Q: What are the two sequences?

A: The target, an integral membrane protein from Saitozyma, or possibly one domain of it: MAPISASPLLIYASGAVSCLPIALGINALIRPSSPLELLGWPIPTDPYGKKLALNLMRVYGGRNIALGLSMAIPAYFGHRKALGWMVLGSSVVAIVDGFVSRDVIGGGEWGHWGILPITMALGAALVGLFD

The starting design, a 68-residue minibinder: SLSSSVSELRRALRSASPILRFFIFLFYFVTSSDVAKAYLEEAKENGADDEDEREFVSAIRFLIFYFA

Here is the predicted structure of the unmutated complex.
Amino acid sequence: MAPISASPLLIYASGAVSCLPIALGINALIRPSSPLELLGWPIPTDPYGKKLALNLMRVYGGRNIALGLSMAIPAYFGHRKALGWMVLGSSVVAIVDGFVSRDVIGGGEWGHWGILPITMALGAALVGLFD
Amino acid sequence: SLSSSVSELRRALRSASPILRFFIFLFYFVTSSDVAKAYLEEAKENGADDEDEREFVSAIRFLIFYFA
Repeated sequence: MAPISASPLLIYASGAVSCLPIALGINALIRPSSPLELLGWPIPTDPYGKKLALNLMRVYGGRNIALGLSMAIPAYFGHRKALGWMVLGSSVVAIVDGFVSRDVIGGGEWGHWGILPITMALGAALVGLFD
Repeated sequence: SLSSSVSELRRALRSASPILRFFIFLFYFVTSSDVAKAYLEEAKENGADDEDEREFVSAIRFLIFYFA
């Protein structure tokens, strides 16, 4: 049967989804309080803490754009194995964010981790593990 | 107003195909993040009325938090 890793649907779906971290990143650059509000993290009220937190969110935004491009580009050029490895690598973000969420707000980790089985299965399929 | 903008977004999403729905939401998230966030909050509270909307909101929330 045809290899699962050659499926154009998997490539197109991954490419479409990669636009989400790009959008999150742009939003963080334009309005750096937005990602903190989304995550339910407190925004410091002191001037030094607030400036630091908001600029960390701008740095976060740039990294989200880079992450989205790391998947969108191989999806666009049809490099399915590169795309698959980038999808698998993206799991580091969700894993770390779940533990950080525990530390910052005492919970919320499963919001970050909940879709990991699906994203890992997608990445594994793209690299050819299920062929 | 915020409420009328959320209603506009909800109508646009209801009339769109699933792929177009995703990109309409992303457009609002980039350009009017307050509207997009309010939509998700409202749909969470009112999701029992429309199965397709409930599935979309659940999927988009999981994807947002995976990358956020």

Q: What is the site like?

A: It is mostly helical. Target residues such as V17, L20, L24, L38 and I115 offer nonpolar surface, while N27, R31, S34, E37, S90 and T119 offer polar groups. The binder meets it with helices 2, 3 and 4. The structures and binding effects here, however plausible, are computed rather than measured.

Q: Binder F65 packs on target L38, L39 and H112, and binder F67 on target V17, L20, P21, L67 and M71. Does F65T with F67M strengthen binding?

A: No, predicted binding gets much weaker, and no reliable pose emerges. Removing two neighbouring rings probably costs nonpolar packing, though their shares can't be separated.

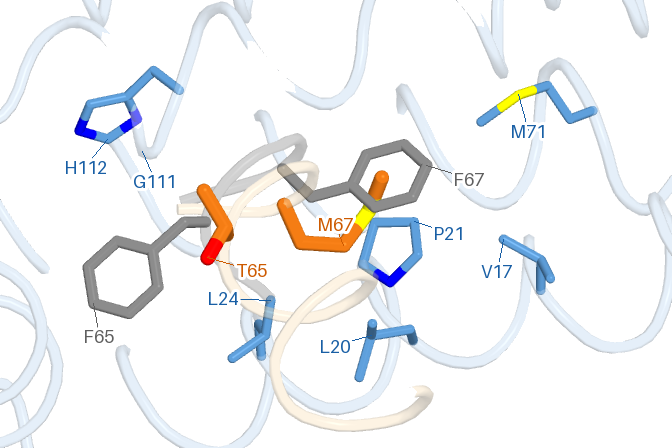
Binder F67M and F65T near target V17, L20, M71 and H112, with old side chains gray, new ones orange and target residues blue. Only one of the repeated predictions is pictured each time, with dashes for its possible hydrogen bonds; the text goes by what most predictions agree on, which may be fewer bonds.

Q: Binder F29 lies on target L24 and N27. Binder Y66 packs on target A94, I115 and L116 and hydrogen-bonds to S90, T119 and the S91 backbone. Do F29H, F65S and Y66F bring stronger binding than the incumbent, the best design so far?

A: No, modelled binding weakens sharply, leaving the placement uncertain. Phenylalanine lacks tyrosine's hydrogen-bonding hydroxyl, a plausible cost, but two other contacts change too.

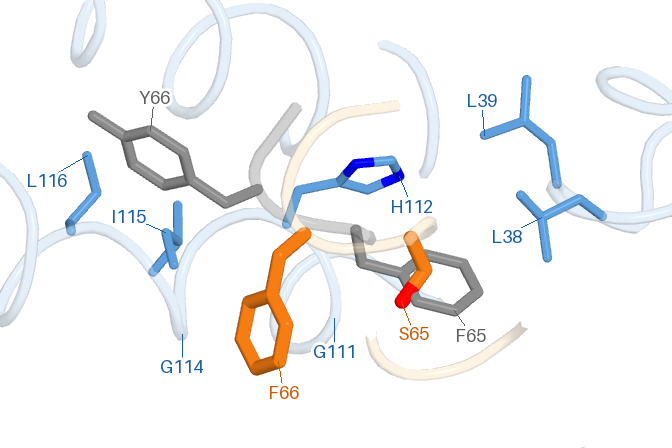
Binder Y66F and F65S near target L38, L39, H112 and I115.

Q: Binder L26 rests on target C19, L20 and A23, and binder F62 on target G114 and I115. Would L26M with F62L disrupt binding?

A: Yes, the prediction is severe disruption. M26 loses A23 and L62 loses G114. Binder F22, F23 and F29 also shed contacts while V30 gains some, suggesting that helix 2 sits differently.

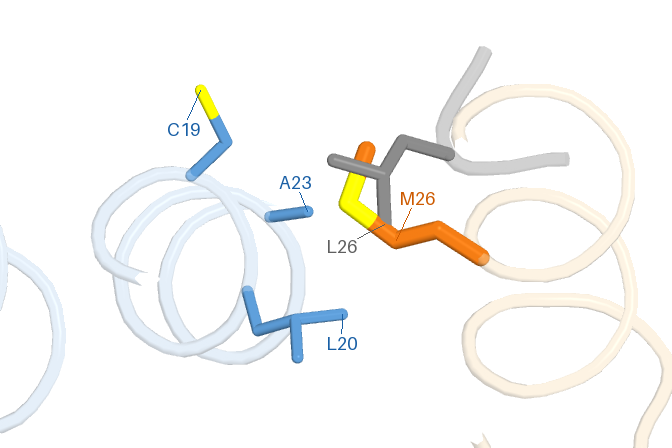
Binder L26M beside target C19, L20 and A23.

Q: Binder F22 covers target A16, V17 and L20, and binder S33 hydrogen-bonds to target N27. What do F22W and S33A do to binding?

A: They greatly weaken predicted binding. W22 keeps those contacts and adds a hydrogen bond to the A16 backbone, but A33 only grazes N27. Binder F29 and K37 each lose a hydrogen bond too, so a loosened polar edge may be responsible.

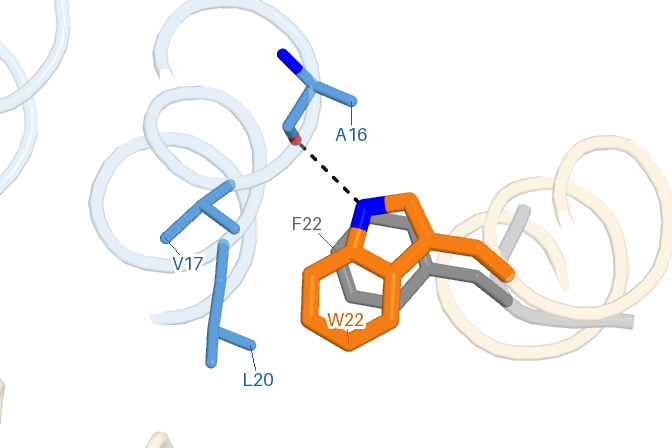
Binder F22W beside target A16, V17 and L20.

Q: Does L26V with Y66L strengthen binding, altering the binder's contacts around target A23 and T119?

A: No, computed binding gets far weaker, with no settled pose. Valine has less reach than leucine and suits helices less, while leucine supplies neither tyrosine's ring nor its hydroxyl. Either could matter.

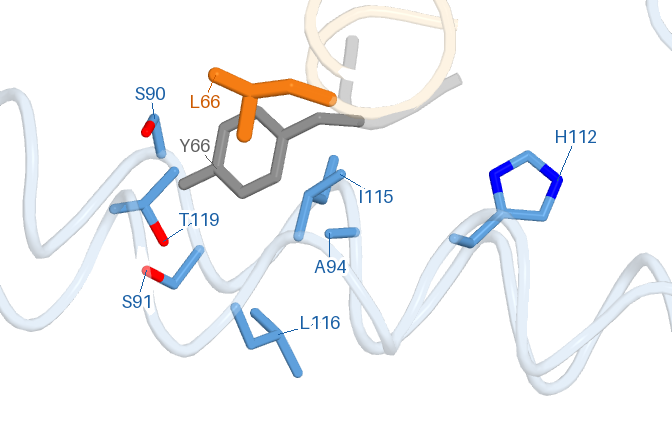
Binder Y66L among target S90, A94, I115 and T119.

Q: Do F29L, F62T and F67E, replacing rings on target L24, I115 and M71 respectively, bring stronger binding than the incumbent?

A: No, expected binding falls steeply, and the binder has no dependable position. Glutamate would put a charge in nonpolar surroundings, a likely penalty on top of three lost rings.

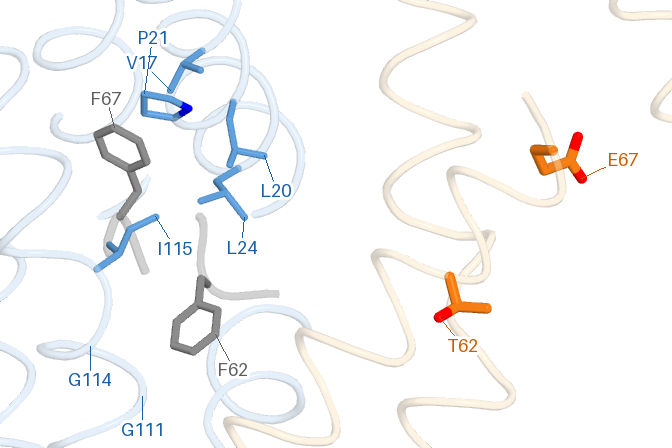
Binder F67E and F62T, laid onto the incumbent's pose, near target V17, L20, P21 and I115.

Q: Binder S32, in a loop, has no lasting target contact, while S33 bonds to target N27. Would S32D with S33N disrupt binding?

A: No, the pair enhances predicted binding and is carried forward. N33 hydrogen-bonds to target N27 and S34 and packs on N27 and R31, while D32 just brushes R31. Binder I60 gains target L20, though binder K37 loses its bond to the S34 backbone. The longer amide probably bridges this polar patch better, but neither mutation appears alone.

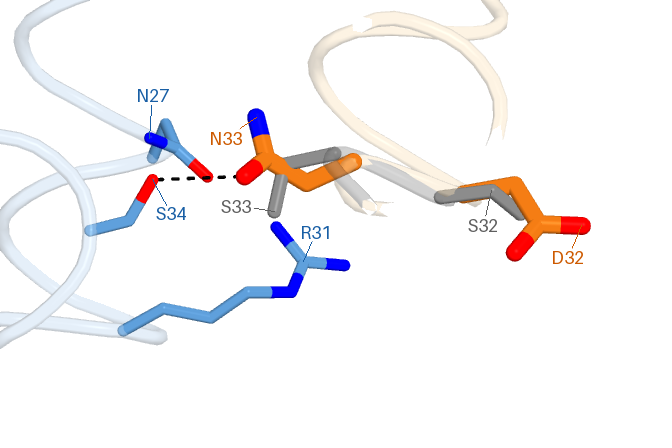
Binder S33N and S32D beside target N27, R31 and S34.

Q: Binder T31 makes a backbone hydrogen bond to target R31, and F62 still lies on target G114 and I115. What do T31P and F62Q do?

A: They weaken modelled binding drastically, and no convincing complex forms. Proline lacks a backbone NH and may distort helix 2, although glutamine's part is unknown.

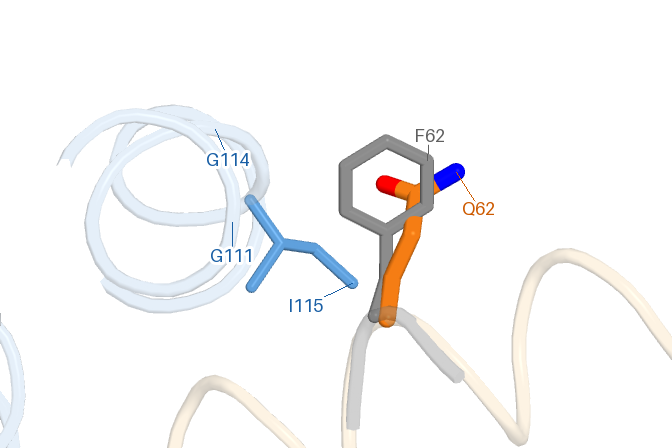
Binder F62Q near target G111, G114 and I115.

Q: Binder V30 touches target A23 and R31, N33 bridges target N27 and S34, and Y66 bonds to target S90 and T119. Do V30F, N33P and Y66F strengthen binding?

A: No, predicted binding is far weaker, without a trustworthy pose. Two polar side chains lose their bonding groups, and the added ring may crowd helix 2.

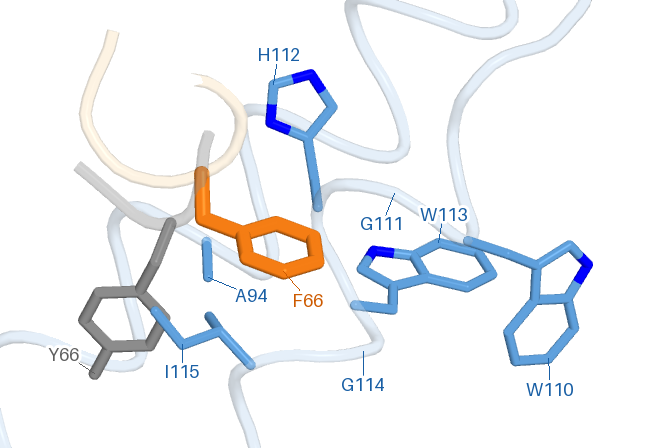
Binder Y66F near target A94, H112 and I115.

Q: Y66F with F67Y moves a hydroxyl from the ring by target S90 to the ring by target M71. Does that bring stronger binding than the incumbent?

A: No, computed binding weakens greatly, and the pose is unresolved. The rings seem not to be interchangeable: the hydroxyl would leave polar partners for mostly nonpolar ones.

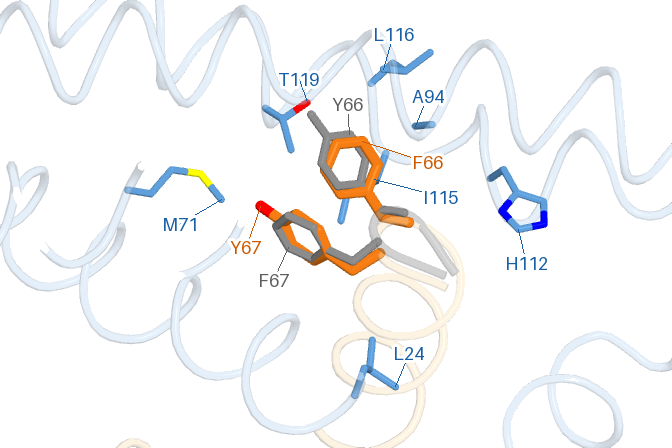
Binder Y66F and F67Y near target L24, M71, I115 and T119.

Q: Binder I64 packs on target L20 and L38, F67 on target P21 and M71, and N33 on target N27. Would N33V, I64F and F67W disrupt binding?

A: Yes, heavy disruption is predicted, with no clear docking position. The larger rings may overfill the space, and valine cannot replace the amide's hydrogen bonds.

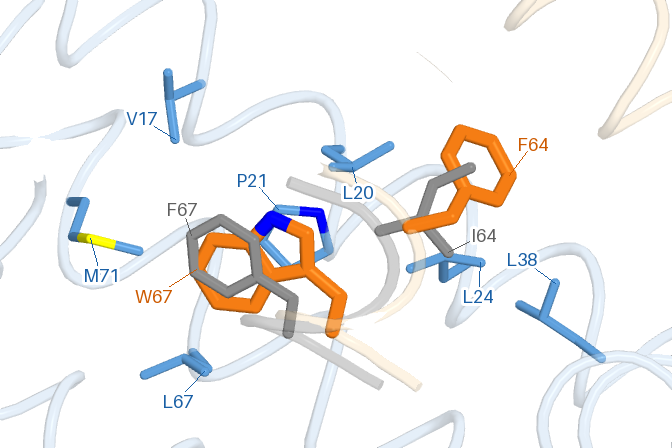
Binder F67W and I64F near target L20, P21, L38 and M71.

Q: What do F29W and F62L do, changing the rings on target L24 and N27 and on target G114 and I115?

A: They strengthen predicted binding, and this variant becomes the incumbent. W29 keeps both contacts, reaches target L38 and makes a backbone hydrogen bond to N27. Binder K37 and F65 also gain contact with L38, while L62 holds only I115. The broader ring probably helps by spanning more surface. F62L appears in a losing variant too, which casts suspicion on L26M there.

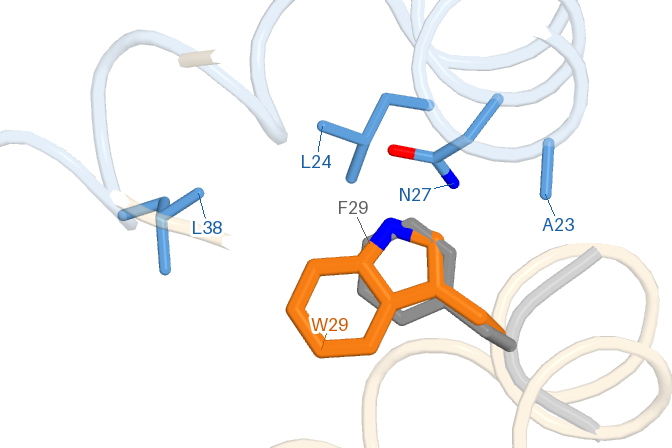
Binder F29W beside target A23, L24, N27 and L38.

Q: Binder W29 now spans target L24, N27 and L38, and Y66 still bonds to target S90 and T119. Does W29V with Y66S strengthen binding?

A: No, modelled binding gets much weaker. V29 merely skims the target, S66 retains only I115, and binder K37 loses its hold on target S34 and L38. Both replacements look too short, and new backbone bonds from binder F67 don't compensate.

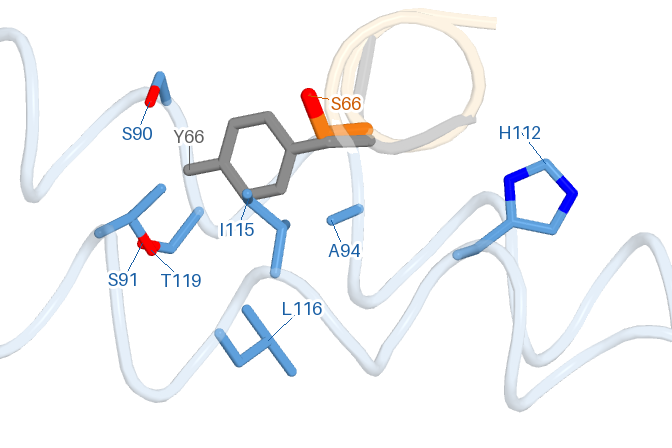
Binder Y66S among target S90, A94, I115 and T119.

Q: Binder L20 has no stable target contact, L62 touches target I115, and F65 packs on target L38 and L39 with a backbone bond to H112. Do L20E, L62P and F65Q bring stronger binding than the incumbent?

A: Yes, stronger binding is predicted, and all three are kept. E20 stays clear of the target, P62 grazes target G111 and I115, and Q65 packs on G111 while keeping the H112 bond. Binder F67 gains a backbone bond to target N64, but several other contacts disappear. The contacts don't explain the gain, though they suggest positions 62 and 65 need no ring.

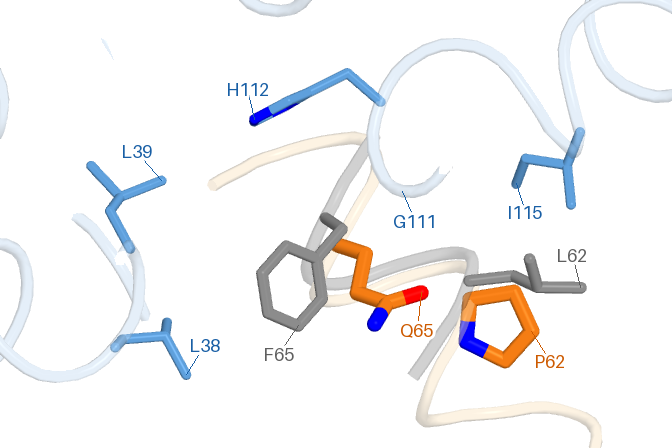
Binder F65Q and L62P near target L38, G111, H112 and I115.

Q: Binder F23 packs on target A16 and C19, and F67 on target L20, P21, L67 and M71. Would F23K with F67L disrupt binding?

A: Yes, predicted binding suffers badly, and no pose is credible. Lysine brings charge to a nonpolar patch, and leucine probably fills the ring's space poorly.

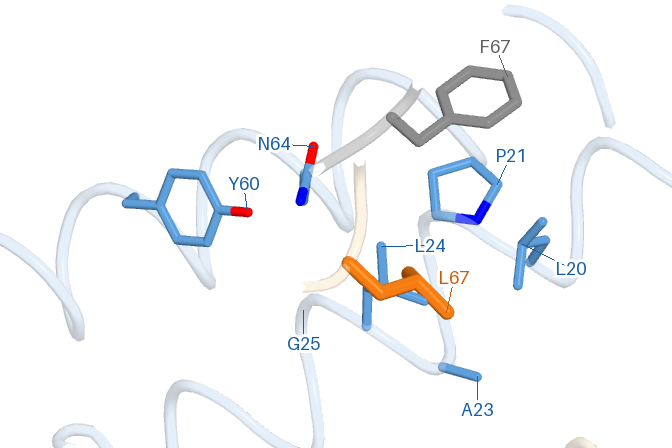
Binder F67L, laid onto the incumbent's pose, near target L20, P21, Y60 and N64.

Q: Binder L26 still rests on target C19, L20 and A23, and A68 makes a backbone bond to target Y60. What do L26S and A68Q do?

A: They weaken computed binding substantially. Q68 keeps that bond and adds target P35, L38 and L39, but S26 touches only C19, and binder T31, N33 and K37 lose contacts. Serine probably leaves helix 2 poorly seated.

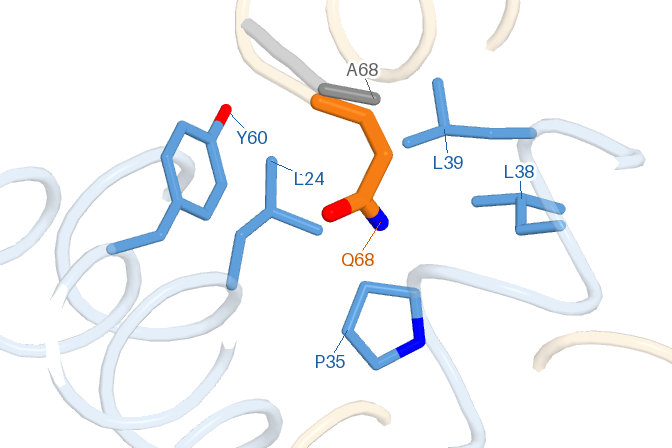
Binder A68Q near target P35, L38, L39 and Y60.

Q: Which design is best overall?

A: The one carrying L20E, F29W, S32D, S33N, F62P and F65Q. It is predicted to bind far better than the start, with a confidently modelled interface.

Its sequence: SLSSSVSELRRALRSASPIERFFIFLFYWVTDNDVAKAYLEEAKENGADDEDEREFVSAIRPLIQYFA

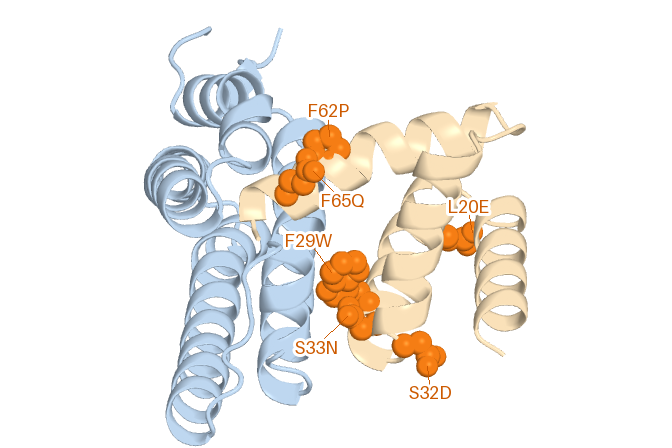
The final complex, with the target pale blue, the binder pale orange and side chains that differ from the start as orange spheres.

Q: What does this target want from a binder?

A: The predictions favor a nonpolar face on helix 2: F22, F23 and L26 against target A16 to A23, and a broad W29 reaching target L38. At the polar edge they favor an amide at binder 33 and K37 pairing with target E37. Near the binder's end, they favor Y66, with its hydroxyl meeting target S90 and T119, and F67 against target L20, P21, L67 and M71. Binder positions 62 and 65 are more forgiving.

Every variant altering binder L26, Y66 or F67 fares far worse, though always with other mutations alongside. The predictions argue against resizing those side chains, putting charge on the nonpolar patches, or stripping the hydrogen-bonding groups from binder positions 33 and 66.